# Side-chain swaps in a minibinder against an isochorismatase-like protein

The target is the isochorismatase-like domain-containing protein of Desulfotomaculum copahuensis.

Target sequence: MLKDNLGDVSRPGIGQQAAVILPRLQWLLASARDRGWRVIYACDSFFPEDFIFRGRMKAHALRGTSGAGIIDDLRPQPGDLVLEKRLFSAFARTDLDLTLRYKGIEEVGVTGISTPYCVLLTALDAVGNGFRAVILEDCCAAHKEEVHRATLDIYRQNPLYPLLRVIKAEDFLAENR

Starting binder sequence: MTFEELKKMTLEERKKAFKETLEQMERDFAAGNADLPAAFDFLRNLLYFNDEAGFDEEFSEYLERAYRLIQEENARRRQ

Predicted starting complex, target first:
């Protein structure tokens, strides 16, 4: 999800990569809402003690801080869902699985930061929980473009197809008018 | 213009291509003929090659102009 990457402009590289996908994310969200789709914000909401901060990754998106806030350009609308997560996958130790089932959702479009971590793991967990998953490739980014592309190239021809797909946002919108 | 096409160009060819494309985008947006998906691709490619060139001032100017142009059009469509 976008929050941890756009709300952390102090991160060289990833902050810039997040910035260039922001306009497409805004356009996608407007298009999704026009179609009556559910929009879900899976927001990183970490604690300083979280294990992921023991490596190279600096603490960010800390619960209760402004850095954990959704940026104004992507402000949730009434009826949107906002959940907090402490792990990479939006499914990991969250209510997302139950929420999707309760709402009768069968397919999820996955966007945001970062492609090899939160995006990929959320998409794979979606399939593992019985949802079709679509990675919207032009609405995702990593700290370097080559990392983003390499990650997705592995999964374009995957054994889970069509349960797991990598396509552009415009093509996904065209499928689901 | 695809990423692969840009990758085959020299630095000077890319700068010319980005400049001409940005100027055409500015005219198209002013005329009400904005192609947002193409503009999103342009912005992402421009960032990639700016990073490759090591914060080139010319690419950085184009990046700022393109970003502003696109964000203004997004805002206009939401009103």
């Amino acid at each position: 999800m976008l929050k941890d990457n756009l709300g952390d402009v102090s991160r060289p590289g990833i902050g810039q990569q997040a910035a260039v996908i922001l306009p497409r994310l805004q356009w996608l969200l407007a298009s999704a809402r026009d179609r009556g789709w559910r929009v879900i914000y899976a927001c990183d909401s970490f604690f300083p003690e979280d294990f992921i901060f023991r490596g190279r990754m600096k603490a960010h998106a800390l619960r209760g801080t402004s850095g954990a806030g959704i940026i104004d350009d992507l402000r949730p609308q009434p009826g949107d869902l906002v959940l907090e997560k402490r792990l990479f996958s939006a499914f990991a130790r969250t209510d997302l699985d139950l929420t999707l089932r309760y709402k009768g959702i069968e397919e999820v479009g996955v966007t945001g930061i970062s492609t090899p971590y939160c995006v990929l793991l959320t998409a794979l967990d979606a399939v593992g929980n019985g949802f079709r998953a679509v990675i919207l490739e032009d609405c995702c980014a990593a700290h370097k473009e080559e990392v983003h592309r390499a990650t997705l190239d592995i999964y374009r021809q995957n054994p889970l197809y069509p349960l797991l797909r990598v396509i552009k946002a415009e093509d996904f919108l065209a499928e689901n008018r | 213009m695809t990423f692969e096409e840009l990758k085959k160009m020299t630095l000077e060819e890319r700068k010319k291509a980005f400049k001409e494309t940005l100027e055409q985008m500015e005219r198209d947006f002013a005329a009400g003929n904005a192609d947002l998906p193409a503009a999103f691709d342009f912005l992402r490619n421009l960032l990639y090659f700016n990073d490759e060139a090591g914060f080139d001032e010319e690419f950085s100017e184009y990046l700022e102009r393109a970003y502003r142009l696109i964000q203004e059009e997004n805002a206009r469509r939401r009103q």

Every structure and binding outcome described here is a computational prediction, not a measurement.

## Variant 1: p.Asp41Glu

Asp41, in the binder's third helix, forms a salt bridge with target Arg24 and lies near the like charge of target Asp138. Compared with the starting design, the binder carrying p.Asp41Glu shows a large loss of predicted affinity. It has no reliable modelled position on the target. Glutamate keeps the charge but adds a methylene group, so this site may be sensitive to side-chain length. Asp41 stays.

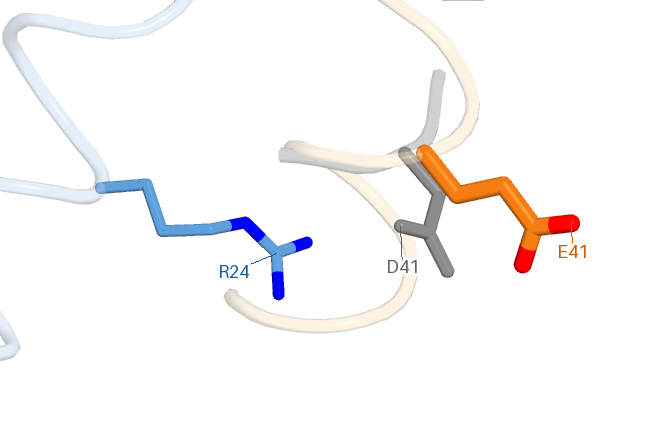
The p.Asp41Glu swap beside target Arg24, with the old side chain in gray, the new one in orange and the target in blue. Dashes in these pictures mark polar contacts in a single prediction; only those that persist from model to model count as bonds in the text.

## Variant 2: p.Arg44Lys

Binder Arg44, also in helix 3, hydrogen-bonds to the target backbone at Asp138 and Cys140, pairs with target Glu145 and hydrogen-bonds to target His148. The binder bearing p.Arg44Lys is predicted to fall far short of the starting design, and its placement is uncertain. Lysine preserves the charge, but its amine probably cannot reach as many partners as arginine's broad guanidinium group. Arg44 stays.

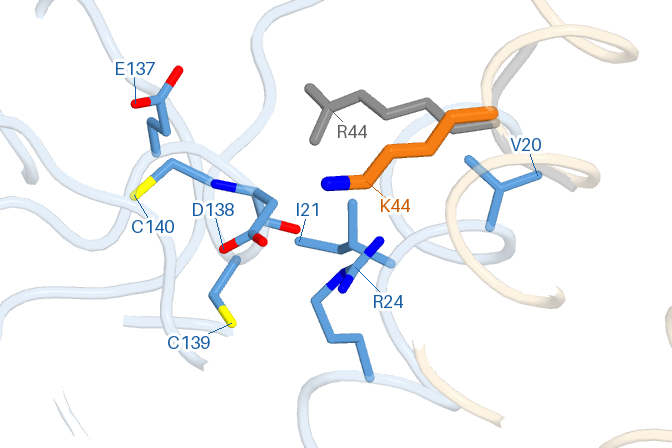
The p.Arg44Lys variant overlaid on the earlier pose, near target Arg24, Asp138 and Cys140.

## Variant 3: p.Leu36Tyr + p.Tyr48Ala

Consider p.Leu36Tyr + p.Tyr48Ala in helix 3, where Leu36 grazes target Trp27 and Tyr48 rests against target Glu145. Relative to the starting design, predicted affinity is lowered. No dependable bound arrangement emerges. Added bulk at position 36 or lost packing at position 48 could be responsible, and neither swap is kept.

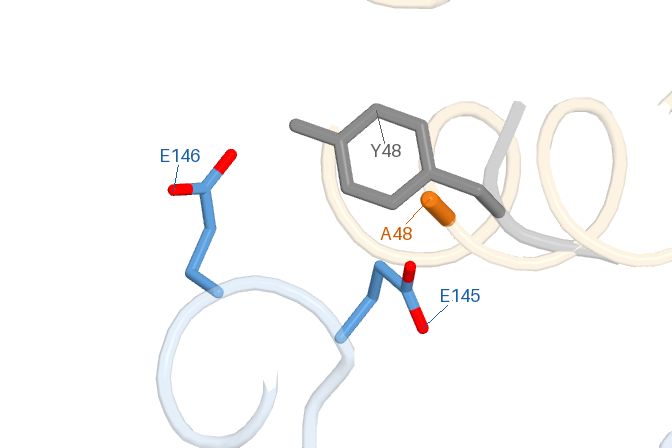
The p.Tyr48Ala swap beside target Glu145 and Glu146.

## Variant 4: p.Pro37Met

Binder Pro37, in helix 3, lies against target Glu170. Engineered into the starting design, p.Pro37Met greatly tightens predicted binding. Methionine keeps that contact and also reaches target Trp27. Its long, flexible, nonpolar side chain probably covers aromatic surface that the compact proline ring cannot. This variant becomes the best design so far.

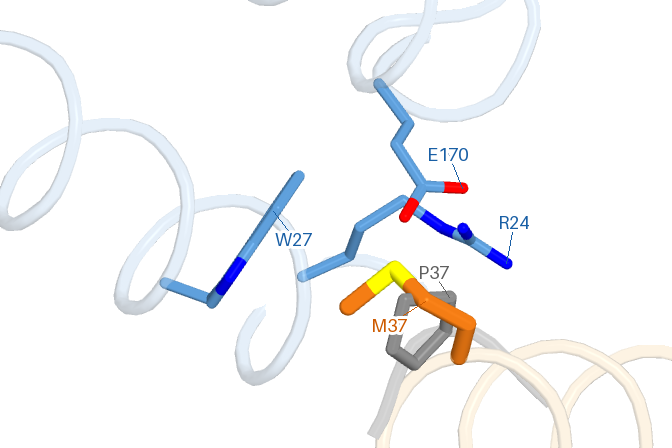
The p.Pro37Met swap with target Arg24, Trp27 and Glu170.

## Variant 5: p.Arg44Gln + p.Glu64Lys

Binder Arg44 links target Asp138, Cys140, Glu145 and His148, whereas Glu64, in binder helix 4, has no consistent partner. If p.Arg44Gln + p.Glu64Lys is introduced, binding is expected to weaken.

Gln44 touches target Val20 and hydrogen-bonds to target Arg24 and the Asp138 backbone, while Lys64 meets target Ser10. Binder Phe55 and Tyr67 gain packing, but binder Asn74 loses its hydrogen bond to the backbone of target Pro23. The gains may not repay the loss of arginine's network, although neither swap is isolated here. Both are dropped.

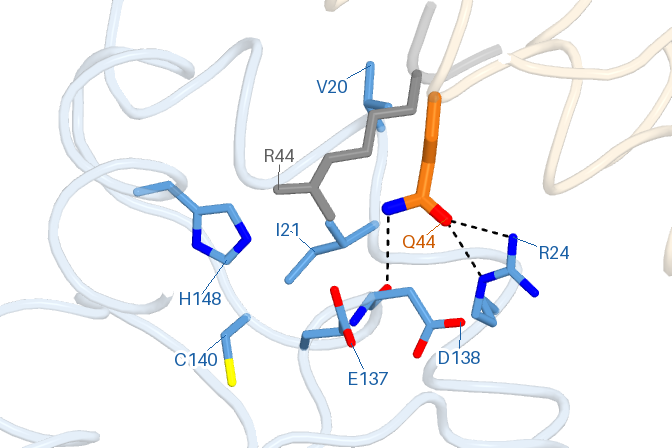
The p.Arg44Gln swap among target Val20, Arg24, Asp138, Cys140 and His148.

## Variant 6: p.Arg44Gln + p.Glu52Lys

Here p.Arg44Gln + p.Glu52Lys is evaluated, replacing the same well-connected arginine and a helix 3 glutamate that makes no lasting contact. The result is predicted to be a much looser binder than the best design so far.

Gln44 repeats its contacts from variant 5, and Lys52 only brushes target Glu146. Binder Tyr48 gains packing against target Arg149, while binder Asn74 again loses its hydrogen bond. The shared loss of arginine is a likely cause in both variants, but the contacts do not clearly explain the larger drop here. Neither swap is kept.

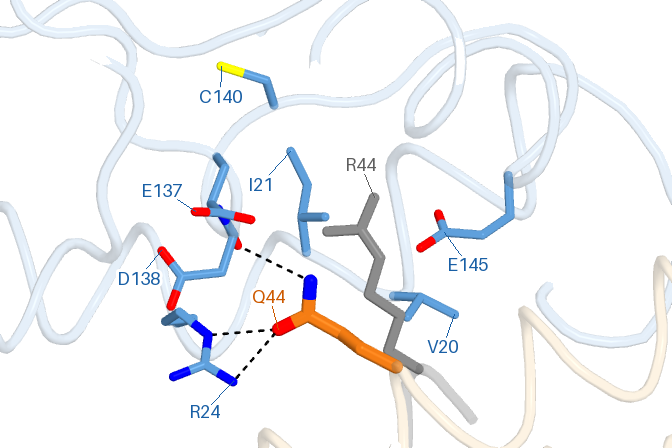
The p.Arg44Gln swap among target Val20, Arg24, Asp138 and Glu145.

## Variant 7: p.Leu47Asn + p.Asn74Leu

Leu47, in binder helix 3, sits against target Gln16, Gln17 and Val20. Asn74, in binder helix 4, hydrogen-bonds to the backbone of target Pro23. In comparison to the best design so far, the binder carrying p.Leu47Asn + p.Asn74Leu shows a loss of computed affinity.

It docks differently, with Asn47 skimming target Arg93, Thr94 and Asp95, and Leu74 against target Leu98 and Tyr102. The move suggests that the pair makes the original site less favorable, and this variant is set aside.

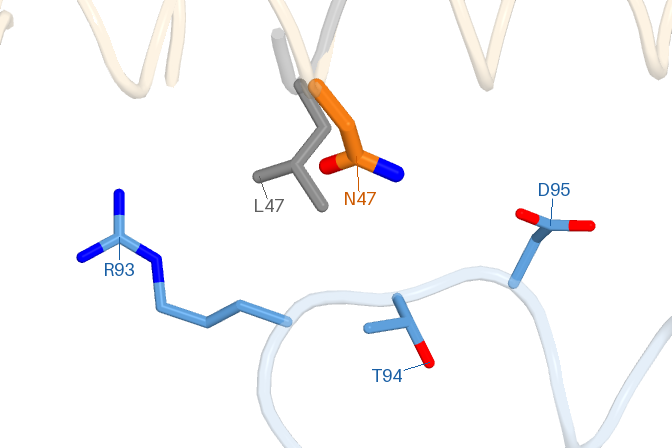
The p.Leu47Asn swap near target Arg93, Thr94 and Asp95, with the earlier binder overlaid on the variant's pose.

## Variant 8: p.Leu47Asn + p.Glu64Lys

Binder Leu47, which contacts target Gln16, Gln17 and Val20, is now replaced together with the unengaged Glu64. The binder bearing p.Leu47Asn + p.Glu64Lys is predicted to outperform the best design so far.

Asn47 remains against target Gln16 and Val20, and Lys64 finds no regular partner. A small amide may suit this glutamine-lined patch, or the charge reversal may act at a distance. The contacts do not settle which matters. Both swaps are carried forward.

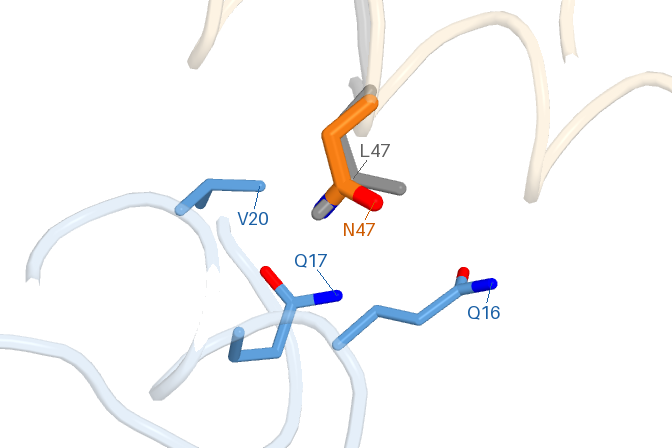
The p.Leu47Asn swap beside target Gln16, Gln17 and Val20.

## Variant 9: p.Phe40Trp + p.Asp41Trp

Consider p.Phe40Trp + p.Asp41Trp in helix 3. Phe40 nestles against target Pro23, Arg24 and Trp27, and Asp41 pairs with that same arginine. Relative to the best design so far, predicted affinity is sharply lowered, and the binder cannot be placed reliably. The bulky indoles probably crowd the interface, and tryptophan cannot replace the salt bridge. Both swaps are dropped.

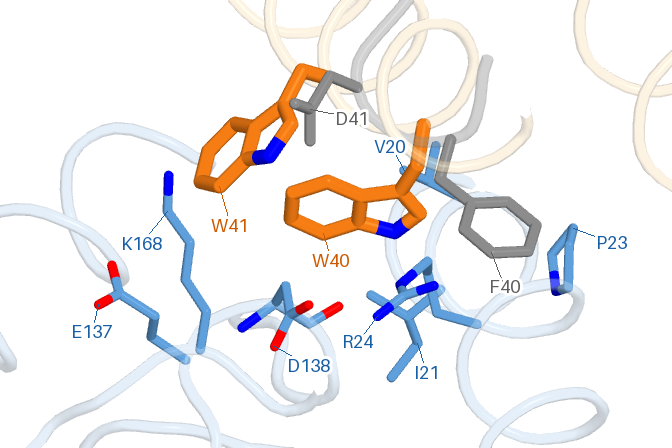
The p.Phe40Trp + p.Asp41Trp swaps near target Val20, Pro23, Arg24 and Asp138.

## Variant 10: p.Asn74Leu

Binder Asn74 still hydrogen-bonds to the backbone of target Pro23. Engineered alone into the best design so far, p.Asn74Leu greatly loosens predicted binding. As in variant 7, the binder relocates, with Leu74 against target Leu98 and Tyr102. In this sequence background, trading a hydrogen bond for nonpolar surface may favor a competing placement. The swap is not adopted.

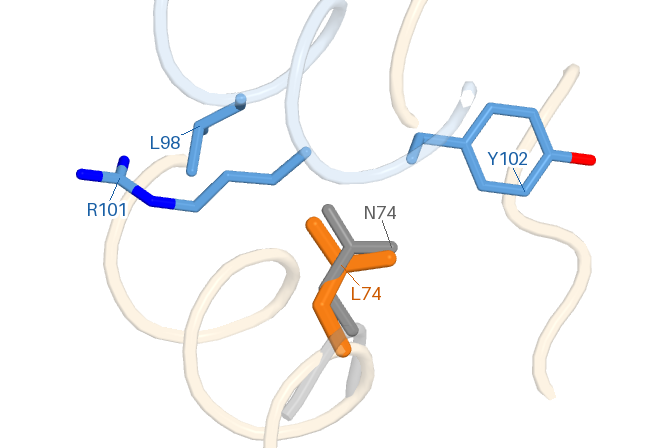
The p.Asn74Leu swap near target Leu98, Arg101 and Tyr102, with the earlier binder overlaid on the variant's pose.

## Variant 11: p.Arg44Thr + p.Asn47Leu

Binder Arg44 now engages target Cys140, Glu145 and His148, and binder Asn47 touches target Gln16 and Val20. If p.Arg44Thr + p.Asn47Leu is introduced, binding is expected to weaken greatly. The modelled complex is too uncertain to show new contacts. Threonine is probably too short to serve arginine's partners, and its branched side chain suits helices poorly, though restoring leucine may also contribute. Neither swap is kept.

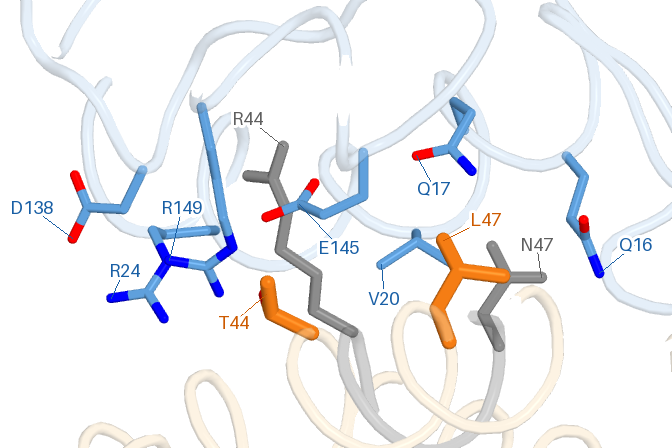
The p.Arg44Thr + p.Asn47Leu swaps with target Gln16, Val20, Asp138 and Glu145.

## Variant 12: p.Phe55Asn

Next to be evaluated is p.Phe55Asn, at a binder loop position with no persistent target contact. The result is predicted to be about as tight a binder as the best design so far. Asn55 lightly touches target Ser10 and Gln16, apparently too little to matter by itself. The design is left unchanged.

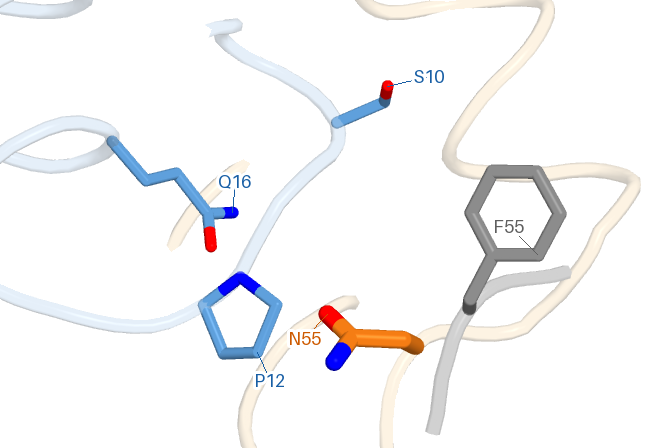
The p.Phe55Asn swap near target Ser10, Pro12 and Gln16.

## Variant 13: p.Arg44Gln

Binder Arg44, the partner of target Cys140, Glu145 and His148, is now the only residue changed. Compared with the best design so far, the binder carrying p.Arg44Gln shows a loss of predicted affinity.

Gln44 again turns to target Val20, Arg24 and Asp138. Binder Asp51 gains contact with target Glu145, but binder Tyr48 and Asn74 lose their hydrogen bonds to target Glu146 and Pro23, respectively. Together with the lysine result, this suggests that the site needs arginine's shape as well as its charge. Arg44 stays.

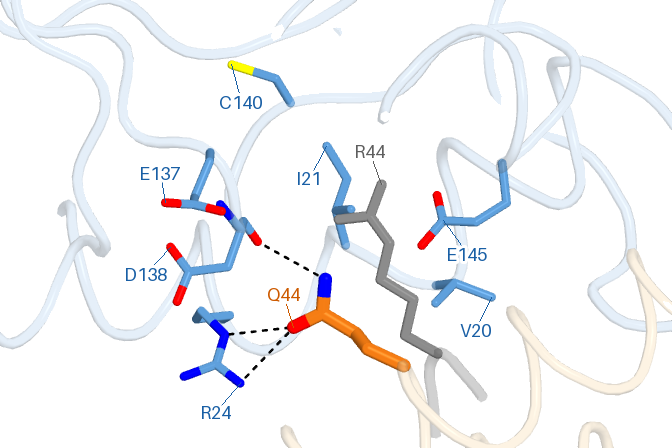
The p.Arg44Gln swap with target Val20, Arg24, Asp138, Cys140 and Glu145.

## Variant 14: p.Met37Gly + p.Asp41Asn

Binder Met37 lies against target Trp27 and Glu170, and binder Asp41 forms the salt bridge with target Arg24. The binder bearing p.Met37Gly + p.Asp41Asn is predicted to underperform the best design so far by a wide margin.

Gly37 only grazes target Arg24, and Asn41 offers it a hydrogen bond without the opposite charge. Lost packing, lost charge pairing and glycine's tendency to loosen helices could all contribute. Both swaps are dropped.

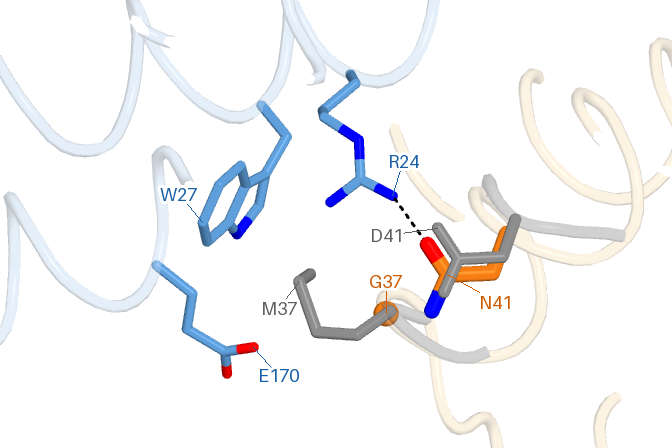
The p.Met37Gly + p.Asp41Asn swaps beside target Arg24, Trp27 and Glu170.

## Variant 15: p.Asn47Leu + p.Asn74Leu

Consider p.Asn47Leu + p.Asn74Leu, which replaces the amide beside target Gln16 and Val20 and the amide bonded to target Pro23. Relative to the best design so far, computed affinity is much lower.

The binder shifts, and neither leucine holds a stable contact. Binder Phe3 and Leu43 part from target Arg149 and Pro23, respectively, and binder Tyr48 loses its hydrogen bond to target Glu146. The pair therefore seems to disturb how the whole binder sits, and the variant is set aside.

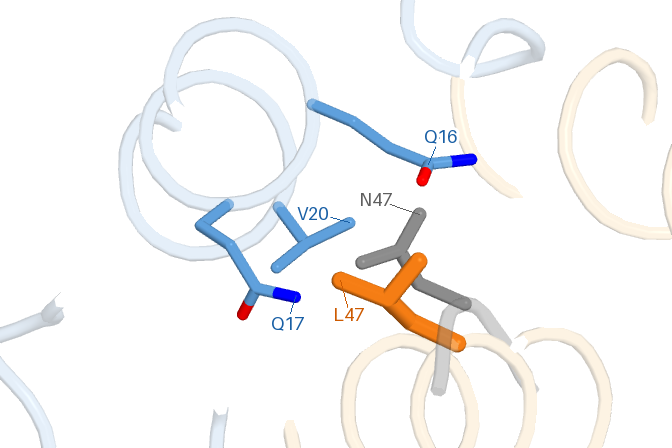
The p.Asn47Leu swap with target Gln16, Gln17 and Val20.

## Variant 16: p.Met37Ala + p.Tyr67Phe

Binder Met37 covers target Trp27 and Glu170, while Tyr67, in binder helix 4, leans on target Pro23. Engineered into the best design so far, p.Met37Ala + p.Tyr67Phe greatly loosens predicted binding.

Phe67 keeps its contact with target Pro23 and adds Val9, whereas Ala37 merely skims target Arg24 and Glu170. Uncovering target Trp27 is the likelier cause, in line with variants 4 and 14, but the missing tyrosine hydroxyl cannot be ruled out. Neither swap is kept.

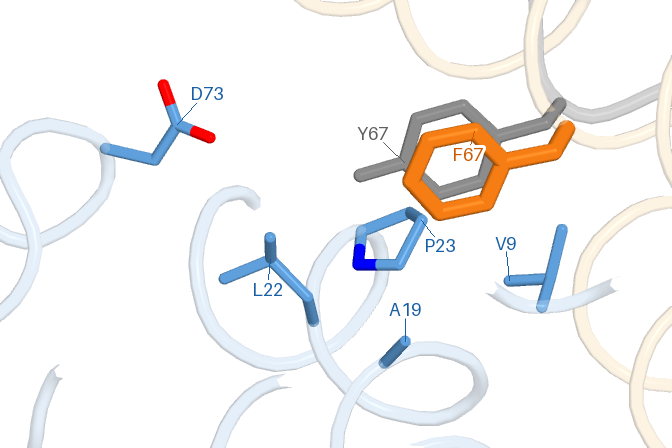
The p.Tyr67Phe swap among target Val9, Ala19, Leu22 and Pro23.

## Variant 17: p.Phe55Asn + p.Asn74Leu

Binder Phe55 has no regular target partner, and binder Asn74 bonds to the backbone of target Pro23. If p.Phe55Asn + p.Asn74Leu is introduced, binding is expected to improve.

Leu74 now fits against target Pro23, Gln26 and Trp27, and Asn55 brushes target Ser10, Pro12 and Gln16. Binder Arg44 regains its hydrogen bond to the target Asp138 backbone, while binder Gln71 loses its packing against target Pro23.

Leucine plausibly suits the proline and tryptophan rings, provided the binder stays at this site. Yet on the same design, p.Phe55Asn alone is predicted to be neutral and p.Asn74Leu alone very harmful. The gain thus belongs to the combination, for reasons that the light contacts of Asn55 do not explain. Both swaps are carried forward.

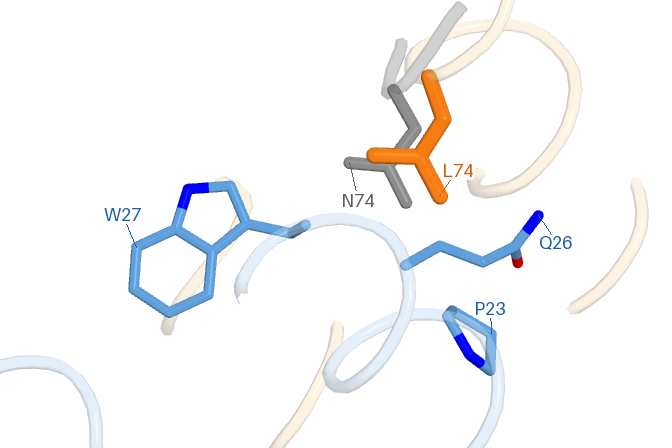
The p.Asn74Leu swap beside target Pro23, Gln26 and Trp27.

## Variant 18: p.Phe3Leu + p.Phe40Trp

Phe3, in binder helix 1, rests against target Arg149, and binder Phe40 against target Pro23, Arg24 and Trp27. The pair under evaluation is p.Phe3Leu + p.Phe40Trp, and it gives a far looser predicted binder than the best design so far. No trustworthy placement is found. Variant 9 also contains Trp40 and behaves similarly, suggesting that the larger ring does not fit, although neither variant isolates it. Both swaps are dropped.

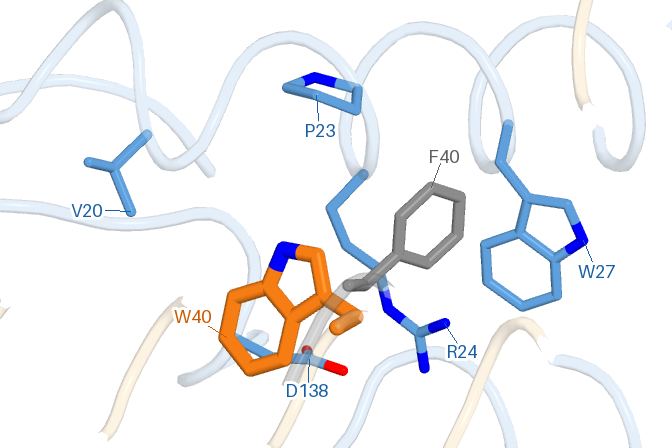
The p.Phe40Trp swap among target Val20, Pro23, Arg24 and Trp27.

## The final design and what the target wants

The best design overall is variant 17, which is predicted to bind far better than the start. It carries p.Pro37Met + p.Leu47Asn + p.Phe55Asn + p.Glu64Lys + p.Asn74Leu, and its interface is modelled with confidence.

Final binder sequence: MTFEELKKMTLEERKKAFKETLEQMERDFAAGNADLMAAFDFLRNLNYFNDEAGNDEEFSEYLKRAYRLIQEELARRRQ

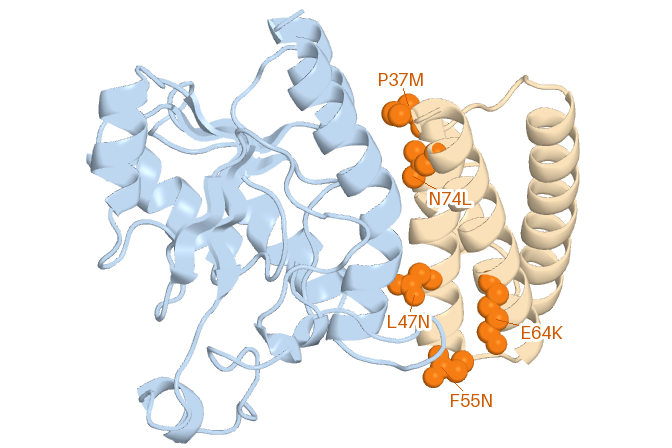
The final complex, with the target in pale blue, the binder in pale orange and the side chains that differ from the start as orange spheres.

The predictions favor nonpolar cover for the target helix bearing Val20, Pro23 and Trp27, supplied by binder Met37, Phe40, Leu43, Tyr67, Ile70 and Leu74. Position 37 does best with a long, flexible side chain, and leucine at position 74 is favored only alongside Asn55.

They also favor precise polar partners: a short aspartate at binder position 41 for target Arg24, and arginine at position 44 for target Glu145, His148 and the backbone of Asp138 and Cys140. Around these, binder Asn47 hydrogen-bonds to target Gln16 and Gln17, binder Tyr48 to target Glu146, and binder Gln71 to target Gln26. Binder Asp51 pairs with target Lys144, and binder Phe3 lies against target Arg149. The separate worth of these surrounding contacts is untested.

The predictions argue against replacing binder Arg44 or lengthening Asp41. On the weaker evidence of paired swaps, they also disfavor a neutral residue at position 41, a small one at position 37 and tryptophan at position 40.